User: Burying a greasy side chain pays off in water, while burying a charge or a polar group is costly unless it finds a partner. The site on this LSM domain protein from Butyrivibrio mixes both kinds across helix, strand and loop. How should a nanobody meet it?

The target is: MKLKQFYNKKVNIVTKEEIAFSGVVTEYFYPDENESGKESIVIDSSSGNPVEFYEEDIKIIYNQDII

The starting nanobody is: QVQLVESGGGSVQAGGSLRLSCAASGNISDNFAMGWFRQAPGKEREGVAALIPLVRETYYADSVKGRFTVSLDNAKNTVYLQMNSLKPEDTALYYCAAVEAGGNSKLLDPDDYDYWGQGTQVTVSA

Model: All structures and binding outcomes here come from computation, not measurement. Residues are numbered sequentially along each chain, without an antibody numbering scheme.

At the start, the binder's CDR2 loop lies against target Val14, Lys59, Ile60, Tyr62, Ile66 and Ile67, and Phe32 in CDR1 also meets Tyr62. CDR3 reaches target Gln5, Phe6, Asn63, Asp65 and Ile66.

User: What does changing binder Asn104 to Val do to binding?

Model: Predicted binding is enhanced, making this the best design so far. In CDR3, Asn104 hydrogen-bonds to target Gln5 and Asn63 and touches Phe6. Valine trades these for nonpolar contact with target Ile66, and the pose shifts. Binder Asn31 and Ala101 gain contact with target Ile60, and Ala101 with Tyr62, while the contacts of binder Phe32 with Tyr62, Tyr59 with Ile66 and Gly103 with Asn63 disappear. The new hydrophobic fit apparently outweighs the lost hydrogen bonds.

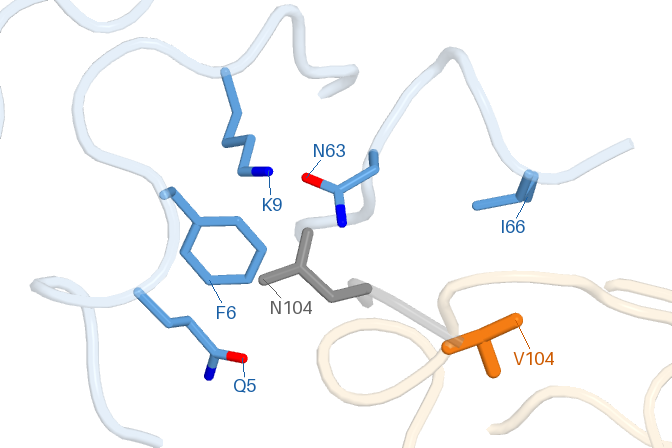
Binder Asn104 to Val near target Gln5, Phe6, Asn63 and Ile66, with the old side chain gray, the new one orange and target residues blue. Throughout, dashed lines are the polar contacts of just the one model drawn; only those that persist from model to model count as bonds in the text.

User: How does Val55 to Tyr fare against that design?

Model: It fares far worse in the predictions. Val55 in CDR2 rests against target Tyr62, and with tyrosine there the model cannot place the binder reliably. A large ring may not fit where a compact side chain does.

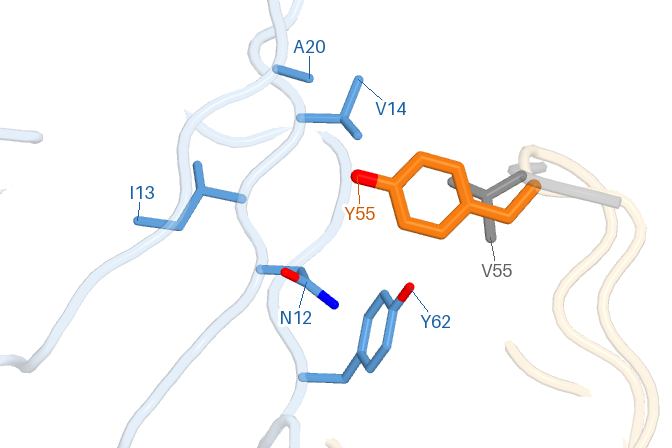
Binder Val55 to Tyr near target Asn12, Val14 and Tyr62.

User: Is Glu57 to Gly with Gly103 to Ser better, worse or a tie?

Model: Far worse, as modelled, with no dependable pose. Glu57 in CDR2 only grazes target Tyr62, and Gly103 in CDR3 has no lasting contact. Adding one glycine and removing another could alter both loops, but their effects cannot be separated.

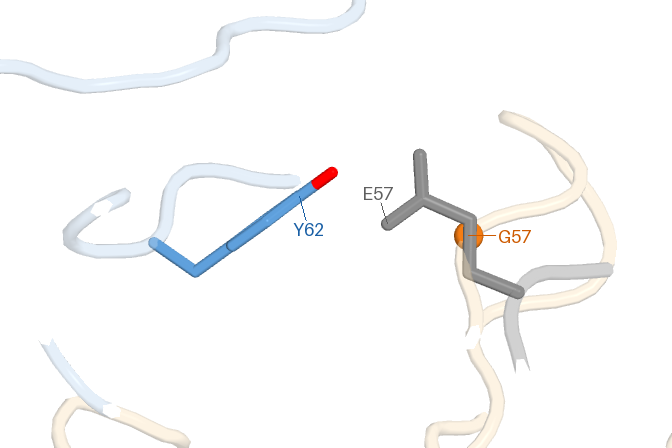
Binder Glu57 to Gly near target Tyr62.

User: What is the consequence of Ser105 to Pro?

Model: Predicted binding is sharply reduced, and the docking becomes uncertain. Ser105 in CDR3 just brushes target Asp65 and Ile66. Proline restricts the backbone and removes its amide hydrogen, which may disturb the loop.

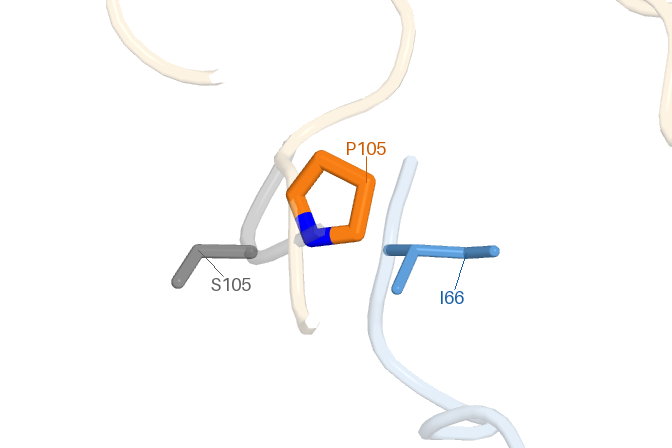
Binder Ser105 to Pro, overlaid on the earlier pose near target Ile66.

User: How does Phe32 to Leu compare?

Model: It is predicted to fare far worse, with no clear binding arrangement. Phe32 no longer touches the target consistently, so contacts do not explain this. Its ring may support the binder's own loops.

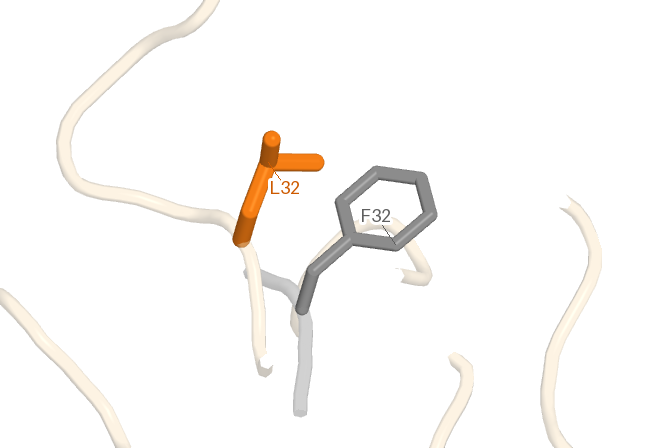
Binder Phe32 to Leu, with no target residue close enough to draw.

User: How would you rate Tyr59 to Trp?

Model: Far worse, by prediction. Binder Tyr59 in CDR2 leans on target Ile67, and the tryptophan variant finds no reliable pose. Tryptophan offers more nonpolar surface, but this arrangement of the loops may be unable to use it.

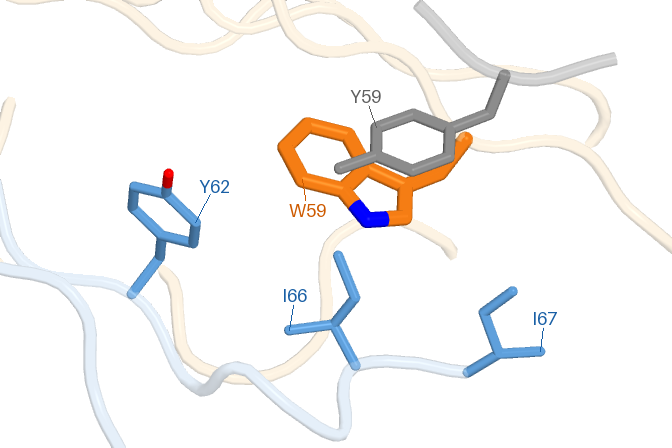
Binder Tyr59 to Trp near target Tyr62, Ile66 and Ile67.

User: What does Gly102 to Arg do?

Model: It greatly reduces predicted binding. Gly102 in CDR3 makes a backbone hydrogen bond with the backbone of target Ile61, and with arginine the binder's placement becomes uncertain. Arginine can make that same bond, so the contact alone does not explain the result.

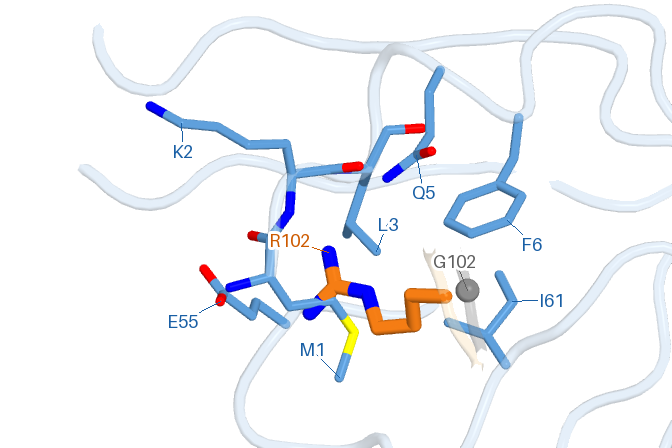
Binder Gly102 to Arg, overlaid on the earlier pose near target Lys2, Phe6, Glu55 and Ile61.

User: How do Ile52 to Leu, Leu54 to Ile and Gly103 to Lys fare together?

Model: Far worse in the model, which settles on no pose. In CDR2, Ile52 contacts target Tyr62, and Leu54 covers Val14, Lys59 and Ile60, while Gly103 has no stable partner. The isomer swaps change shape and the lysine adds charge, and any of them could be responsible.

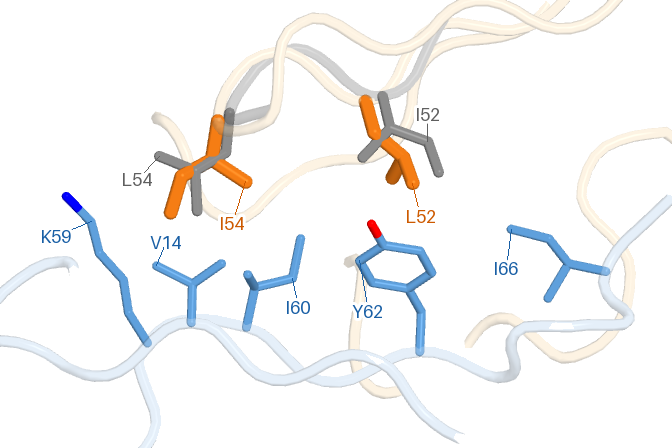
Binder Leu54 to Ile and Ile52 to Leu near target Val14, Lys59, Ile60 and Tyr62.

User: Is Ser105 to Gly better, worse or a tie?

Model: Far worse, as computed, again without a trustworthy pose. Serine's light touch on target Asp65 and Ile66 is little to lose. Since both rigid proline and flexible glycine do badly, serine may help set the shape of CDR3.

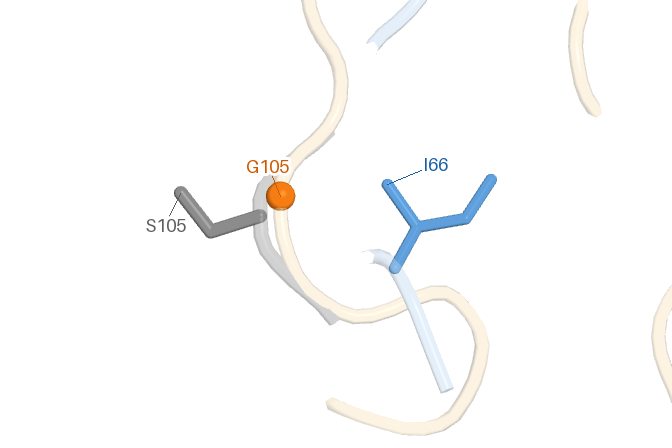
Binder Ser105 to Gly, overlaid on the earlier pose near target Ile66.

User: What follows from Gly102 to Glu with Leu107 to Phe?

Model: Predicted binding is much reduced, and the complex is poorly defined. Gly102 bonds to the backbone of target Ile61, while Leu107 in CDR3 both bonds to the backbone of Ile66 and nestles against it. Either substitution might upset these backbone pairings.

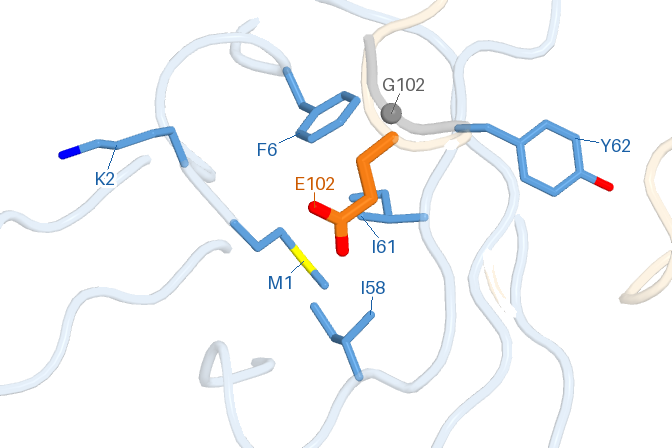
Binder Gly102 to Glu, overlaid on the earlier pose near target Lys2, Phe6 and Ile61.

User: How does Gly102 to Arg with Leu107 to Ile fare?

Model: It fares better in the predictions, and both substitutions are carried forward. Arg102 gives up the backbone bond to target Ile61 and lies against Phe6 and Lys2, despite sharing the lysine's positive charge. Ile107 keeps both of leucine's interactions with target Ile66, and binder Asp30 gains contact with target Lys59.

Arginine alone does badly, so Ile107 makes the difference in its presence. Isoleucine's branching near the backbone favors extended conformations and may steady the loop, although it is not tested alone.

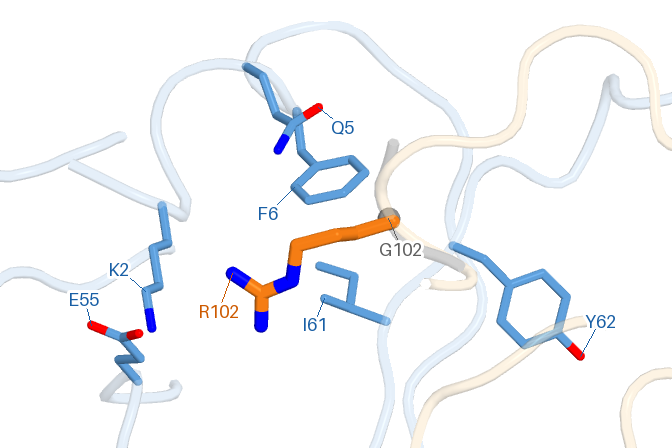
Binder Gly102 to Arg near target Lys2, Phe6, Glu55 and Ile61.

User: How would you rate Asp30 to Ser with Ile52 to Pro?

Model: Far worse than the best design so far, with no reliable predicted pose. Asp30 in CDR1 touches target Lys59, and Ile52 touches Tyr62. Losing a negative charge beside lysine could matter, as could forcing proline into CDR2.

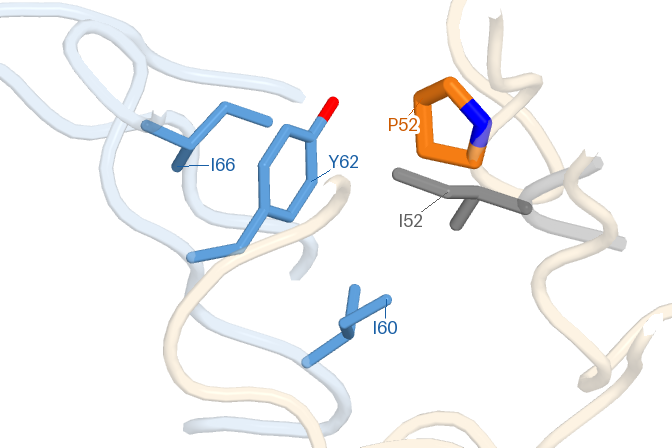
Binder Ile52 to Pro near target Ile60, Tyr62 and Ile66.

User: What do Leu54 to Val, Tyr59 to Trp and Asp111 to Glu do?

Model: They sharply reduce predicted binding. Leu54 reaches target Val14, Lys59 and Ile60, but the shorter valine reaches only Ile60. Trp59 touches target Ile66 and Ile67, as tyrosine does in the best design so far, and CDR3 position 111 stays off the interface. Binder Glu57 also loses a hydrogen bond to target Tyr62. Thinner CDR2 contact is a plausible cause, though no substitution is isolated.

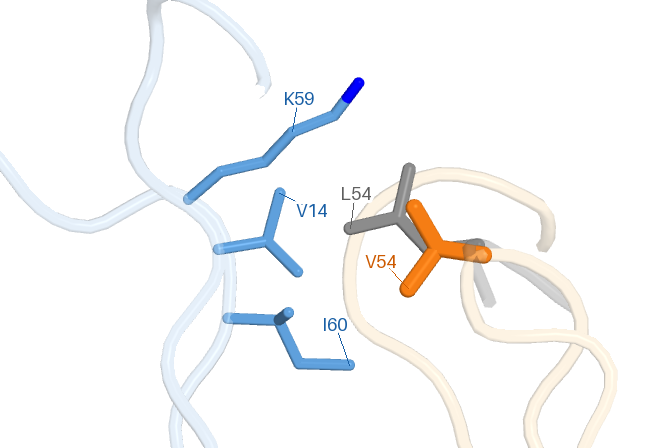
Binder Leu54 to Val near target Val14, Lys59 and Ile60.

User: How do Asn31 to Asp, Val55 to Met and Val104 to Leu compare?

Model: They are predicted to fare far worse, leaving the pose unresolved. The original residues contact target Ile60, Tyr62 and Ile66, respectively. A charge beside isoleucine, or longer side chains in place of the compact valines, could spoil the fit.

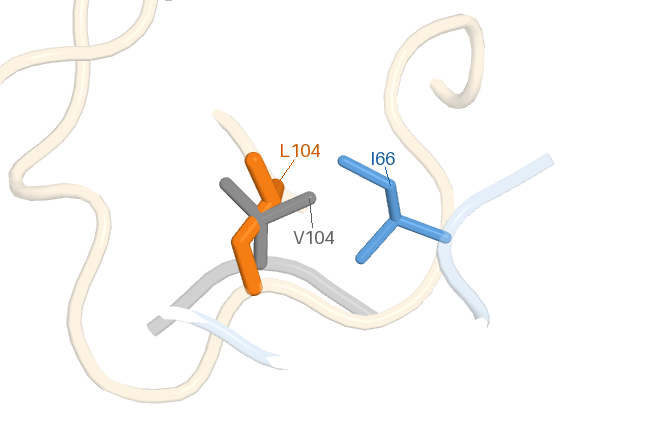
Binder Val104 to Leu, overlaid on the earlier pose near target Ile66.

User: Is Gly103 to Phe better, worse or a tie?

Model: Far worse, as modelled. Where glycine has no lasting contact, phenylalanine reaches only target Lys2. The pose shifts, separating binder Asp30 from target Lys59 and binder Leu54 from target Val14. Binder Arg102 also leaves the like charge of Lys2, but that relief and the ring's modest contact apparently do not cover the losses.

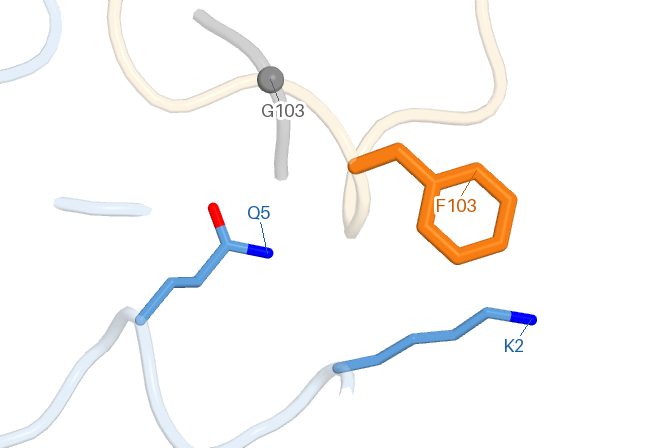
Binder Gly103 to Phe near target Lys2 and Gln5.

User: What is the consequence of Tyr59 to Trp, Val99 to Asn and Gly103 to Phe together?

Model: Predicted binding is greatly enhanced, and this becomes the best design so far. The pose shifts, and Phe103 sits among target Lys2, Leu3, Phe6, Glu55 and Ile61, a largely nonpolar niche that suits an aromatic ring. Trp59 adds target Tyr62 to tyrosine's contacts with Ile66 and Ile67. Position 99 in CDR3 has no steady target contact before or after.

Binder Arg102 now hydrogen-bonds to the backbone of target Glu55, though it lies near the positive Lys16. Binder Ile52 moves from target Tyr62 to Ile60, and the contacts of binder Asp30 with Lys59 and Leu54 with Val14 are lost.

Trp59 and Phe103 each do badly as single substitutions in earlier designs, so the gain seems to depend on the combination. Asn99 might reshape CDR3, but its share is unknown.

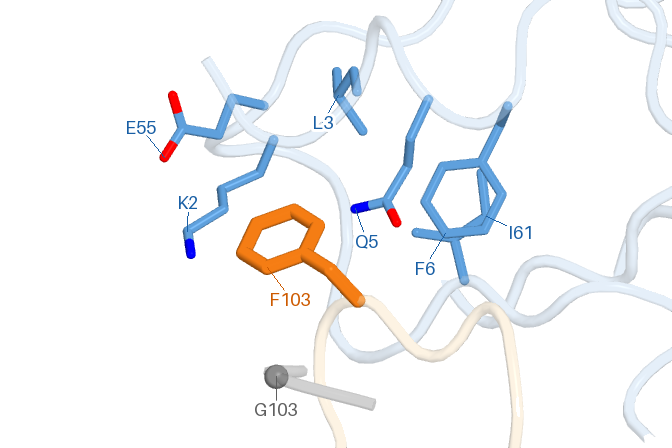
Binder Gly103 to Phe, with the old binder overlaid on the new pose, near target Lys2, Leu3, Phe6, Glu55 and Ile61.

User: How do Glu57 to Gly, Arg102 to Gly and Val104 to Asn fare?

Model: Far worse, by prediction. Gly57 loses glutamate's hydrogen bond and contact with target Tyr62. Gly102 keeps a backbone bond to Ile61 but loses arginine's bonds to the backbones of Glu55 and Ile58. Asn104 keeps valine's backbone bonds to Ile61 and Asn63 but not its contact with Tyr62 and Ile66, and binder Lys106 also leaves Ile66.

A new salt bridge from binder Asp30 to target Lys59, and contacts from binder Ser105 to target Gln5 and Phe6, do not compensate. Backbone pairing seems to need support from side chains.

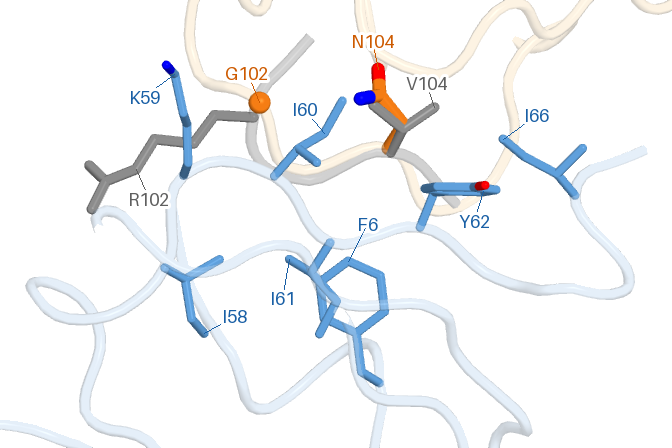
Binder Val104 to Asn and Arg102 to Gly near target Ile58, Ile61, Tyr62 and Ile66.

User: How would you rate Trp59 to Ile with Val104 to Tyr?

Model: Far worse, with no convincing computed pose. Trp59 spans target Tyr62, Ile66 and Ile67, and Val104 touches Tyr62 and Ile66 while bonding to the target's backbone. Isoleucine may cover too little of this patch, or tyrosine may crowd it.

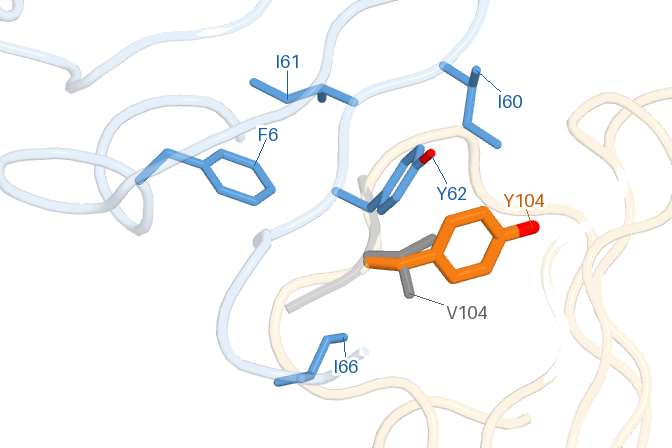
Binder Val104 to Tyr near target Phe6, Ile61, Tyr62 and Ile66.

User: What do Glu57 to Ile and Lys106 to Tyr do?

Model: They greatly reduce predicted binding. Ile57 still touches target Tyr62 but cannot make glutamate's hydrogen bond. Lys106 in CDR3 bonds to the backbones of target Asp65 and Ile67 and lies along Ile66 and Ile67, whereas tyrosine makes no lasting contact. Binder Trp59 also loses Tyr62, Ile107 its backbone bond to Ile66, and Leu108 its contact with Ile67. The hold on the target's tail appears to loosen, though the two substitutions are not tested separately.

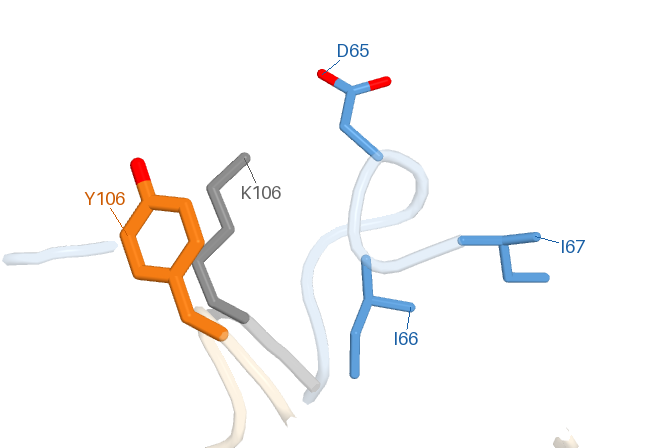
Binder Lys106 to Tyr near target Asp65, Ile66 and Ile67.

User: Which design is best overall?

Model: The one combining Tyr59 to Trp, Val99 to Asn, Gly102 to Arg, Gly103 to Phe, Asn104 to Val and Leu107 to Ile. It is predicted to bind far better than the start, with a confidently modelled interface.

Its sequence is: QVQLVESGGGSVQAGGSLRLSCAASGNISDNFAMGWFRQAPGKEREGVAALIPLVRETWYADSVKGRFTVSLDNAKNTVYLQMNSLKPEDTALYYCAANEARFVSKILDPDDYDYWGQGTQVTVSA

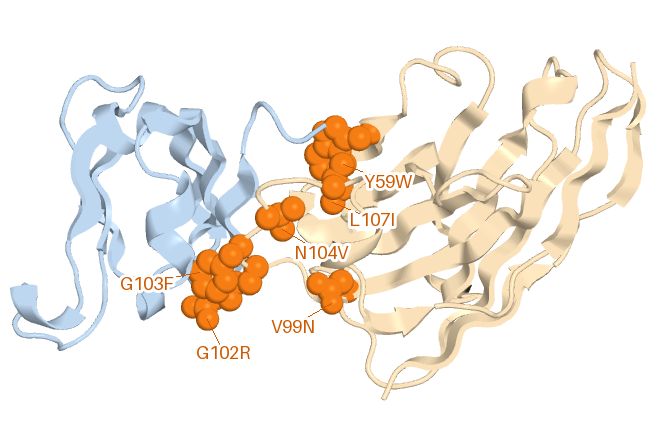
The whole final complex, with the target pale blue, the binder pale orange and side chains that differ from the start as orange spheres.

User: What does this target want from a binder?

Model: The predictions favor a CDR3 that pairs with the backbone of target Ile61, Asn63 and Ile66, supported by well-fitted side chains. Binder position 103 suits an aromatic ring among target Leu3, Phe6 and Ile61, provided the pose lets it in. Compact, branched Val104 and Ile107 suit target Ile66, with Ser105 between them. Long, positive Arg102 and Lys106 reach the target's backbone, and Leu108 meets target Ile67.

In CDR2, they favor aliphatic Ile52 and Leu54 over target Ile60, small Val55 and hydrogen-bonding Glu57 at Tyr62, and, alongside Asn99 and Phe103, a broad Trp59 across Tyr62, Ile66 and Ile67.

They disfavor tyrosine at binder position 55, proline or glycine at 105, and leucine at 32. Less certainly, since the substitutions come in groups, they argue against shortening Leu54, enlarging Val104 or replacing Glu57 and Lys106. They also argue against judging a residue only in isolation, because Arg102, Trp59 and Phe103 each do badly alone yet all belong to the best design.